Q: What are the two sequences?

A: The target, a DUF982 domain-containing protein from Mesorhizobium, is: MATHWFSPPVYVRTDRPGVTYGCNSVEGAAEELLKWTKMGPKWRKAVQVCIDAVEDRATPEEARKAFEAAAKEEGMLLPQ

The starting nanobody, numbered sequentially along its chain, is: QVQLVESGGGSVQAGGSLRLSCAASGKTLALNVFGWFRQAPGKEREGVAALRRIRGTTYYADSVKGRFTVSLDNAKNTVYLQMNSLKPEDTALYYCAARMLSSGGYLSPSQYNYWGQGTQVTVSA

Predicted structure:
């Protein structure tokens, strides 16, 4: 089992209006990051942390925090 | 965007050597696993070698173990395939591929997100 779960989910917008995604895994976060375009400092950090997490060199909680910051930077973050 | 560009292909006689290069550009920070694949006419694309960037772990098809070596130059975002003791059976179009996730299937083409256009390797008897 390779999935790296975290909780609580990070809720983000999708490309469908009114449809949200409750992201609860490093793998899910990585998939969302690859769709995003700004590639700012928080995005760069989140990519690095997610890769480290799938390689068991960072915790899922670290990836969750980094992903949340990247989502805010991208304008995709939603309130819980 | 990720762009992968292969080079170094060519023609050699059996027993010879070639070194393939694959230069990555664009969102290279997201690239964690690199793979080399090949496709001969009339055959399915098959995995040859793969490398996990962070772990440093390498994987090889049984048919190339001991003859081929995959390596990475992080500073140049370039992955290499050193091919020694080449055989006519190694003749194929060679592709570089890359992905972010490391969930197994490192020699499976379906697991890779980004692909180059390929470079031809021809090995004559």
């Amino acid at each position: 089992m390779a999935t790296h779960w975290f909780s609580p989910p990070v809720y983000v917008r999708t490309d469908r209006p009114g449809v949200t995604y409750g992201c609860n895994s490093v793998e899910g976060a990585a998939e969302e990051l690859l769709k995003w375009t700004k590639m700012g400092p928080k995005w760069r950090k989140a990519v690095q942390v997610c890769i480290d997490a799938v390689e068991d060199r960072a915790t899922p909680e670290e990836a969750r925090k980094a992903f949340e910051a990247a989502a805010k930077e991208e304008g995709m973050l939603l309130p819980q | 965007q990720v762009q992968l560009v292969e080079s170094g292909g060519g023609s050699v006689q059996a027993g010879g050597s070639l070194r393939l290069s694959c230069a990555a550009s664009g969102k290279t920070l997201a690239l964690n696993v690199f793979g080399w694949f090949r496709q001969a006419p009339g055959k399915e694309r098959e995995g040859v070698a793969a490398l996990r960037r962070i772990r440093g772990t390498t994987y090889y098809a049984d048919s190339v173990k001991g003859r081929f070596t995959v390596s990475l130059d992080n500073a140049k975002n370039t992955v290499y395939l050193q091919m020694n003791s080449l055989k006519p059976e190694d003749t194929a179009l060679y592709y570089c591929a890359a992905r972010m996730l490391s969930s197994g299937g490192y020699l499976s083409p379906s697991q890779y997100n980004y692909w180059g256009q390929g470079t031809q390797v021809t090995v004559s008897a």

Everything said here about structures and binding comes from computation, with no measurement behind it.

Q: Where does the nanobody sit?

A: On a mostly helical surface. The binder's CDR1 lies along target L34, W36, M39, W43 and R44, reaching I51 and E55. CDR2 meets target I51 and the charged stretch from E55 to R57. CDR3 covers target E27, A30, L34, V47 and I51, and also reaches E55. All substitutions are in the binder, each made on the parent, the best design so far.

Q: What does S102→R do in CDR3?

A: Predicted affinity is much lower. The serine hydrogen-bonds to target E55. Arginine forms salt bridges with target E55 and D56, hydrogen-bonds to the backbone of V54 and rests against M1. These attractive contacts don't explain the loss, though the spot may suit a small side chain.

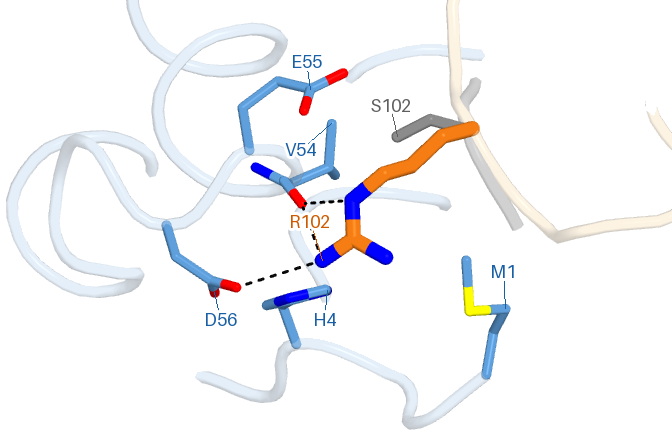
S102→R near target M1, V54, E55 and D56, with the old side chain gray, the new one orange and target residues blue. Here and below, any dashes link polar atoms that lie close in one sampled model; the discussion ignores those that don't recur across predictions.

Q: And K27→R, L29→F and N32→F together in CDR1?

A: The design ranks far lower, with no reliable binding pose. In the parent, K27 lies against target M39 and W43 and hydrogen-bonds to the backbone of L34 and W36. Binder L29 touches target R44, while N32 touches I51 and hydrogen-bonds to E55. Phenylalanine cannot make that last bond, but no single substitution can be blamed.

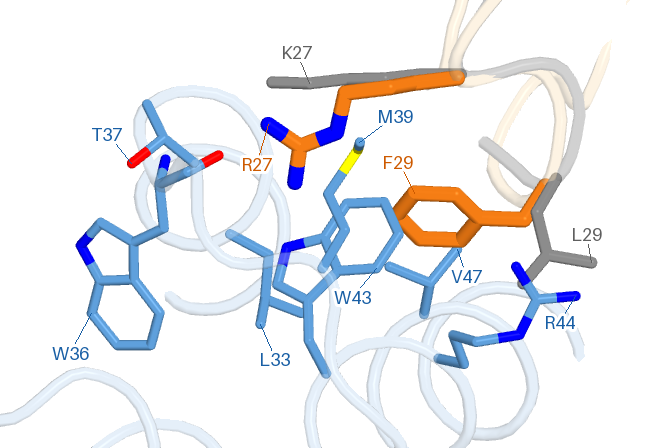
K27→R and L29→F laid onto the parent's pose, near target W36, M39, W43 and R44.

Q: How does I54→F fare in CDR2?

A: It is expected to hurt. Isoleucine sits against target I51, E55 and R57, whereas phenylalanine contacts target A30, C50, I51 and V54 in a different binding pose. The ring may favor those nonpolar residues at the expense of the original arrangement.

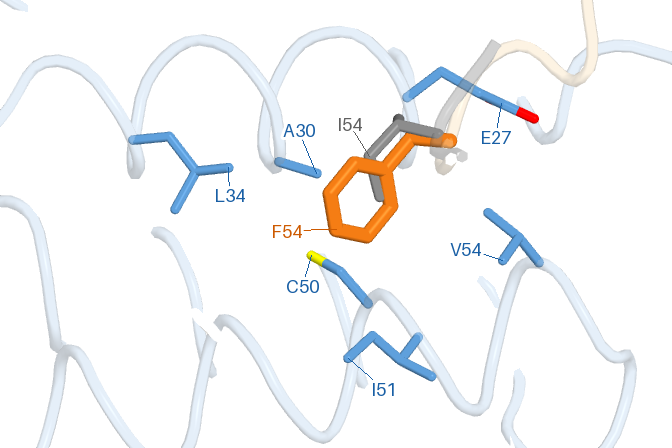
I54→F with the old binder laid onto the new pose, near target A30, C50, I51 and V54.

Q: What about K27→F and L29→H with R52→N?

A: Predicted affinity falls sharply, and the binder's placement becomes uncertain. The substitutions remove the side chain that bonds to the backbone of target L34 and W36, alter the one facing R44, and take away binder R52's salt bridge with target E55. Their effects cannot be separated.

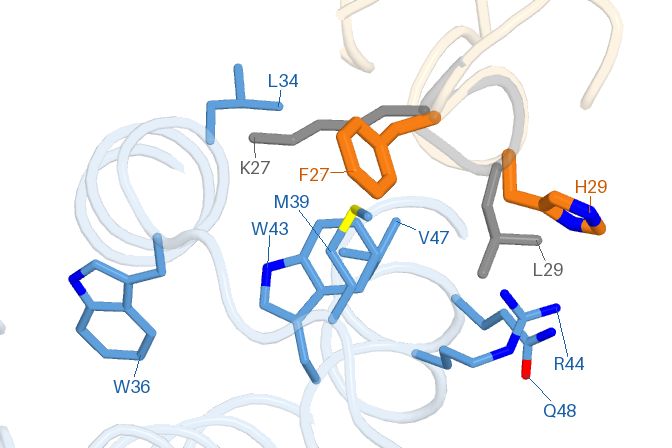
K27→F and L29→H laid onto the parent's pose, near target L34, W36, W43 and R44.

Q: How do N32→Q, S102→T and S103→T turn out?

A: They are expected to hurt badly, and no dependable pose emerges. Binder N32 and S102 both hydrogen-bond to target E55, while S103 has no consistent contact. Each substitution adds just one carbon, so the geometry around E55 may be tight, although the cause is not isolated.

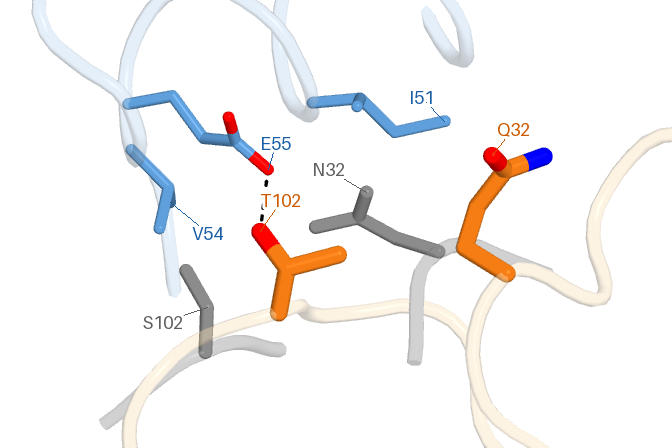
S102→T and N32→Q near target I51, V54 and E55.

Q: What happens with K27→V?

A: Predicted affinity is about the same, so the parent stays. Valine gives up the hydrogen bonds to the backbone of target L34 and W36 but still lies against M39 and W43. Much of lysine's contribution may therefore come from its hydrocarbon stem.

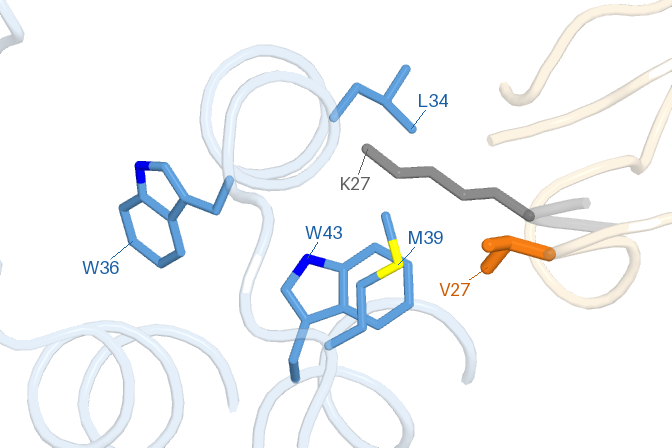
K27→V near target L34, W36, M39 and W43.

Q: And L29→E?

A: This design ranks higher and becomes the parent. Leucine simply rests against target R44. Glutamate forms a salt bridge with it and also touches W43, so it plausibly suits a spot where a positive charge adjoins an aromatic ring.

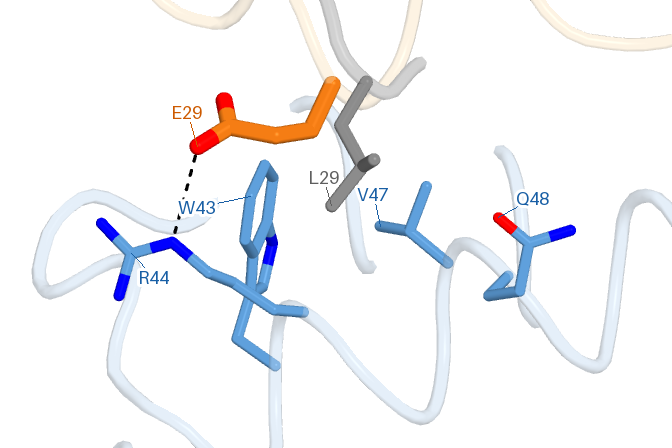
L29→E near target W43, R44, V47 and Q48.

Q: What does the binder's A30→G do in CDR1?

A: It is expected to hurt a great deal. Alanine only grazes target L34, W43 and V47, and glycine grazes V47 and I51. Such faint contacts don't explain the drop. Glycine may loosen the loop or leave a gap over this nonpolar surface.

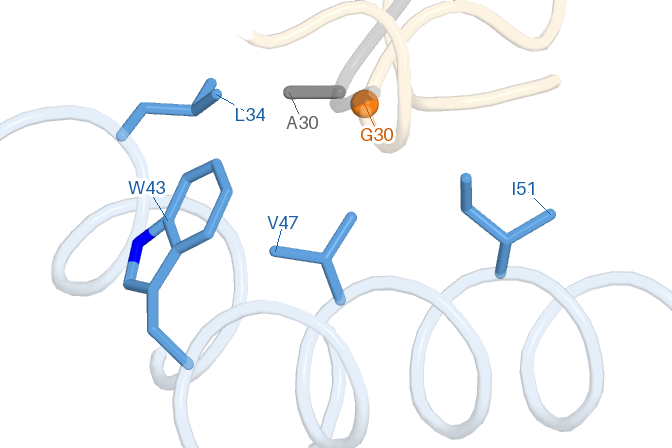
Binder A30→G near target L34, W43, V47 and I51.

Q: How does E29→F compare?

A: It ranks about level, and E29 stays. The salt bridge with target R44 goes, but the ring lies against W43, R44 and V47. Binder A30 also settles onto target V47, and binder I54 onto I51. Broader nonpolar contact seems able to stand in for the charge pair.

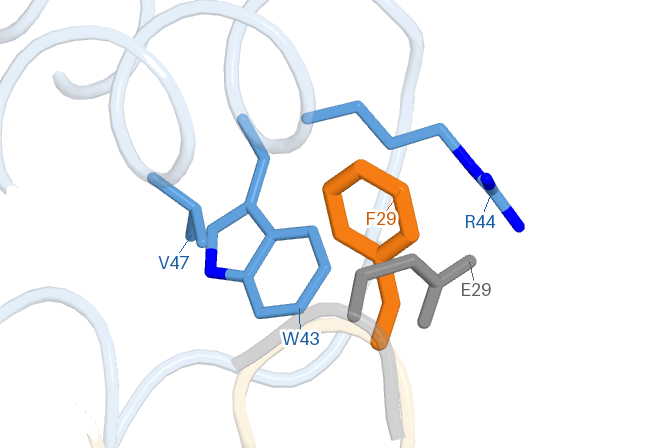
E29→F near target W43, R44 and V47.

Q: What comes of I54→K?

A: Predicted affinity is higher, and K54 is carried forward. In this parent, isoleucine only brushes target I51 and R57. Lysine hydrogen-bonds to target Q48 and forms a salt bridge with D52. It also lies against the positive R57, but its new polar partners apparently outweigh any repulsion.

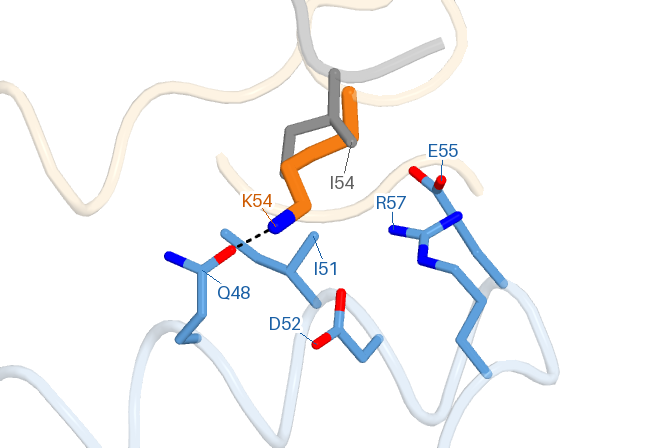
I54→K near target Q48, I51, D52 and R57.

Q: And S103→G in CDR3?

A: It is expected to make little difference, and the parent is unchanged. Both residues have only a glancing contact with target M1, so the serine hydroxyl seems dispensable. Binder L101 gains contact with target I51, without evident benefit.

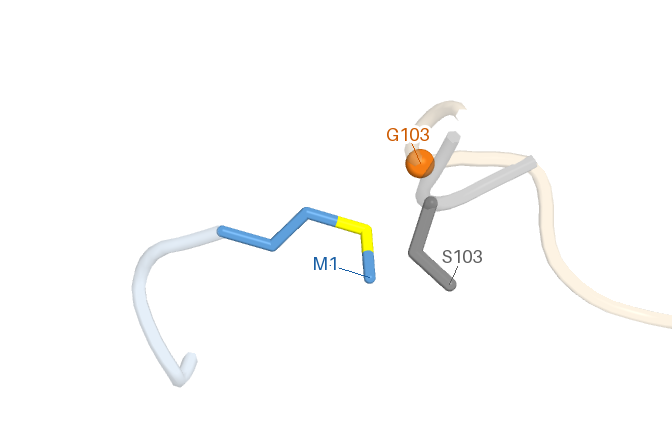
S103→G near target M1.

Q: What about N32→H, K54→H and G104→V?

A: The combination ranks far lower and yields no trustworthy pose. It replaces binder N32, which bonds to target E55, and K54, which pairs with D52. Histidine is shorter than lysine and mostly uncharged. Valine also adds bulk where glycine just skims target M1. Any of these could be responsible.

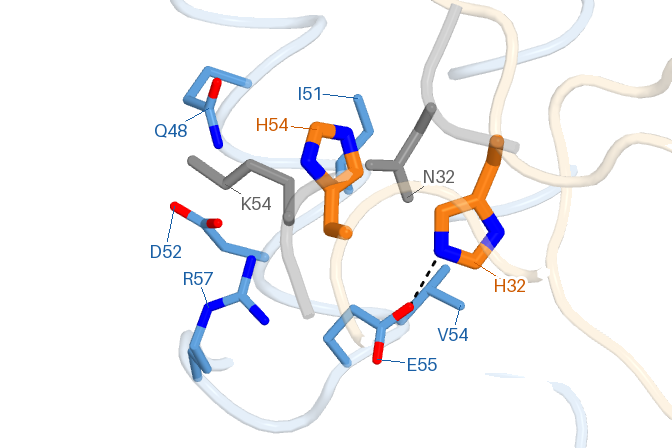
K54→H and N32→H near target Q48, I51, D52 and E55.

Q: How does K54→D fare?

A: Predicted affinity is lower. Aspartate forms a salt bridge with target R57 but gives up Q48 and D52. Elsewhere, binder N32 loses its hydrogen bond to target E55, binder R52 comes close to the like-charged R57, and binder Y114 gains contact with target L34. Pairing with D52 appears more useful than pairing with R57.

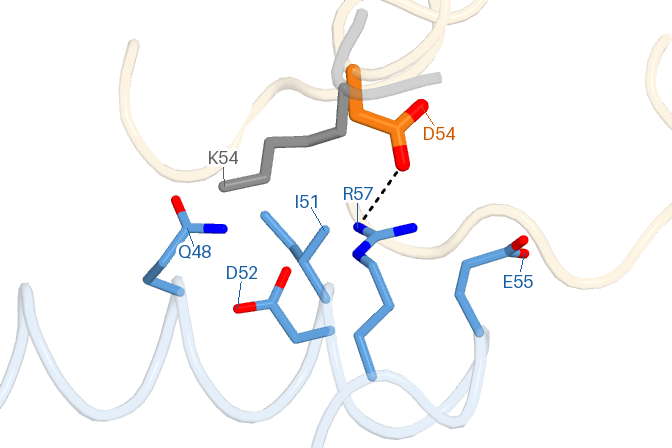
K54→D near target Q48, D52, E55 and R57.

Q: What does K27→N do?

A: It ranks far lower. Like valine, asparagine keeps contact with target M39 and W43 and loses the bonds to the backbone of L34 and W36. Since valine is tolerated, the lost bonds alone are an unlikely cause. A short polar amide probably makes a poor neighbor for methionine and tryptophan.

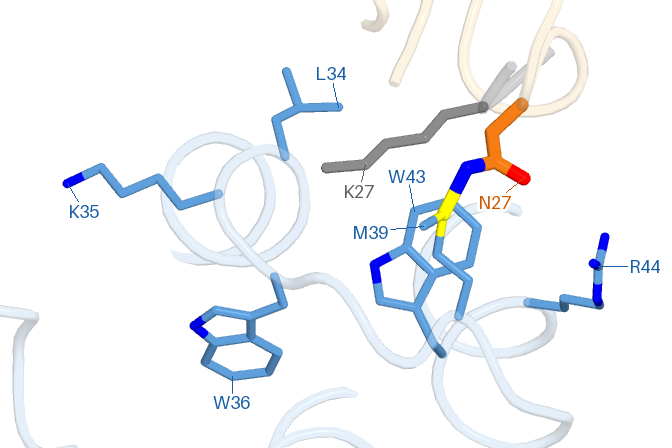
K27→N near target L34, W36, M39 and W43.

Q: And M100→Y in CDR3?

A: This substitution is expected to hurt severely. Methionine nestles among target A30, L34, V47 and I51. Tyrosine touches the same residues and adds a hydrogen bond to the backbone of V47, so the contacts alone don't account for the result. A rigid, polar-tipped ring may fit this hydrophobic patch less well than a flexible chain.

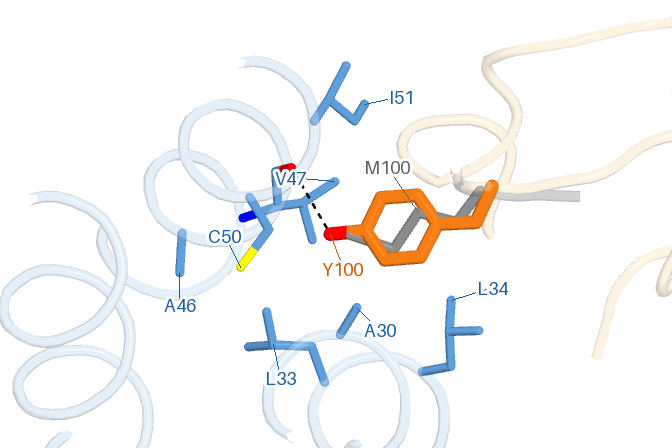
M100→Y near target A30, L34, V47 and I51.

Q: What happens with E29→V, L107→Y and S108→D?

A: The design ranks higher and becomes the parent. Valine gives up the salt bridge with target R44 but lies against W43, and its backbone hydrogen-bonds to Q48. Binder K54 and L101 both gain contact with target I51. CDR3 positions 107 and 108 have no lasting target contact before or after, though they might influence the loop's shape. The gain belongs to the set as a whole.

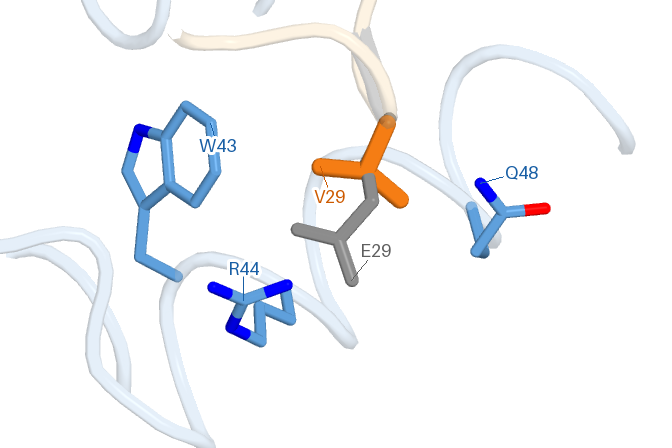
E29→V near target W43, R44 and Q48.

Q: And T57→S in CDR2?

A: Predicted affinity is essentially unchanged, and T57 stays. Neither side chain makes regular contact with the target, so removing a methyl group probably alters little at the interface.

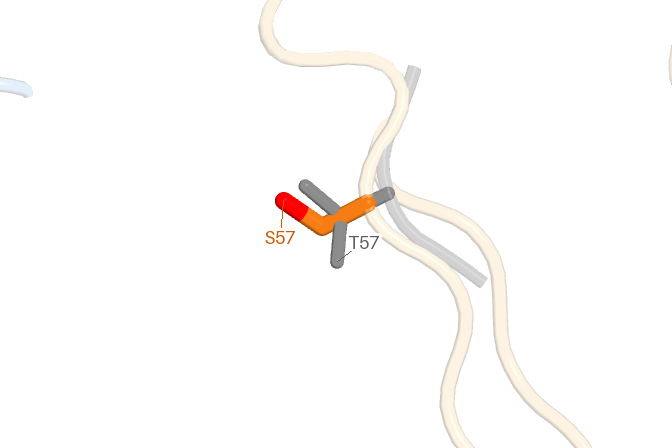
T57→S, with no target residue close enough to be drawn.

Q: Which design is best overall?

A: The one carrying L29→V, I54→K, L107→Y and S108→D relative to the start. It ranks far higher than the starting nanobody, and its interface is predicted with confidence.

Its sequence is: QVQLVESGGGSVQAGGSLRLSCAASGKTVALNVFGWFRQAPGKEREGVAALRRKRGTTYYADSVKGRFTVSLDNAKNTVYLQMNSLKPEDTALYYCAARMLSSGGYYDPSQYNYWGQGTQVTVSA

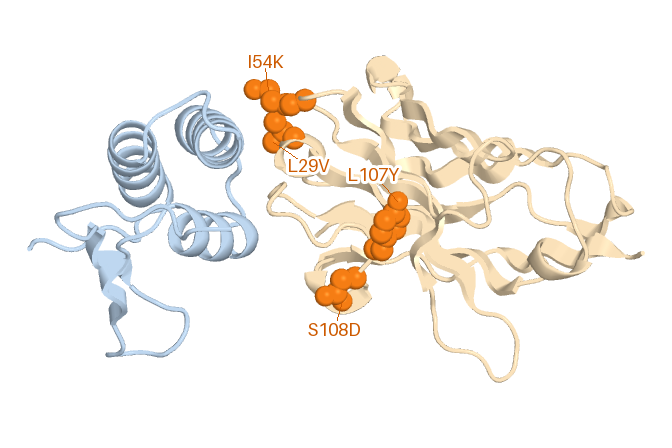
The whole final complex, with the target pale blue, the binder pale orange and side chains that differ from the start as orange spheres.

Q: What does this target want from a binder?

A: The predictions favor nonpolar contact along the helices, with well-placed polar partners beside it. Binder M100 covers target A30, L34, V47 and I51, with L101 alongside, and methionine is strongly preferred to tyrosine. Position 27 appears to need hydrocarbon against target M39 and W43, from lysine or valine. Position 29 is more permissive: glutamate and phenylalanine do comparably, valine features in the best design, and all touch target W43.

On the polar side, the predictions favor lysine at binder position 54, reaching target Q48 and D52. Target E55 is held by binder N32, R52, R55 and S102, and every design that replaces N32, R52 or S102 ranks far lower, though only S102 is changed alone.

The predictions disfavor asparagine at binder position 27, glycine at 30, phenylalanine or aspartate at 54, tyrosine at 100 and arginine at 102. Those last two show that an added hydrogen bond or salt bridge need not raise predicted affinity.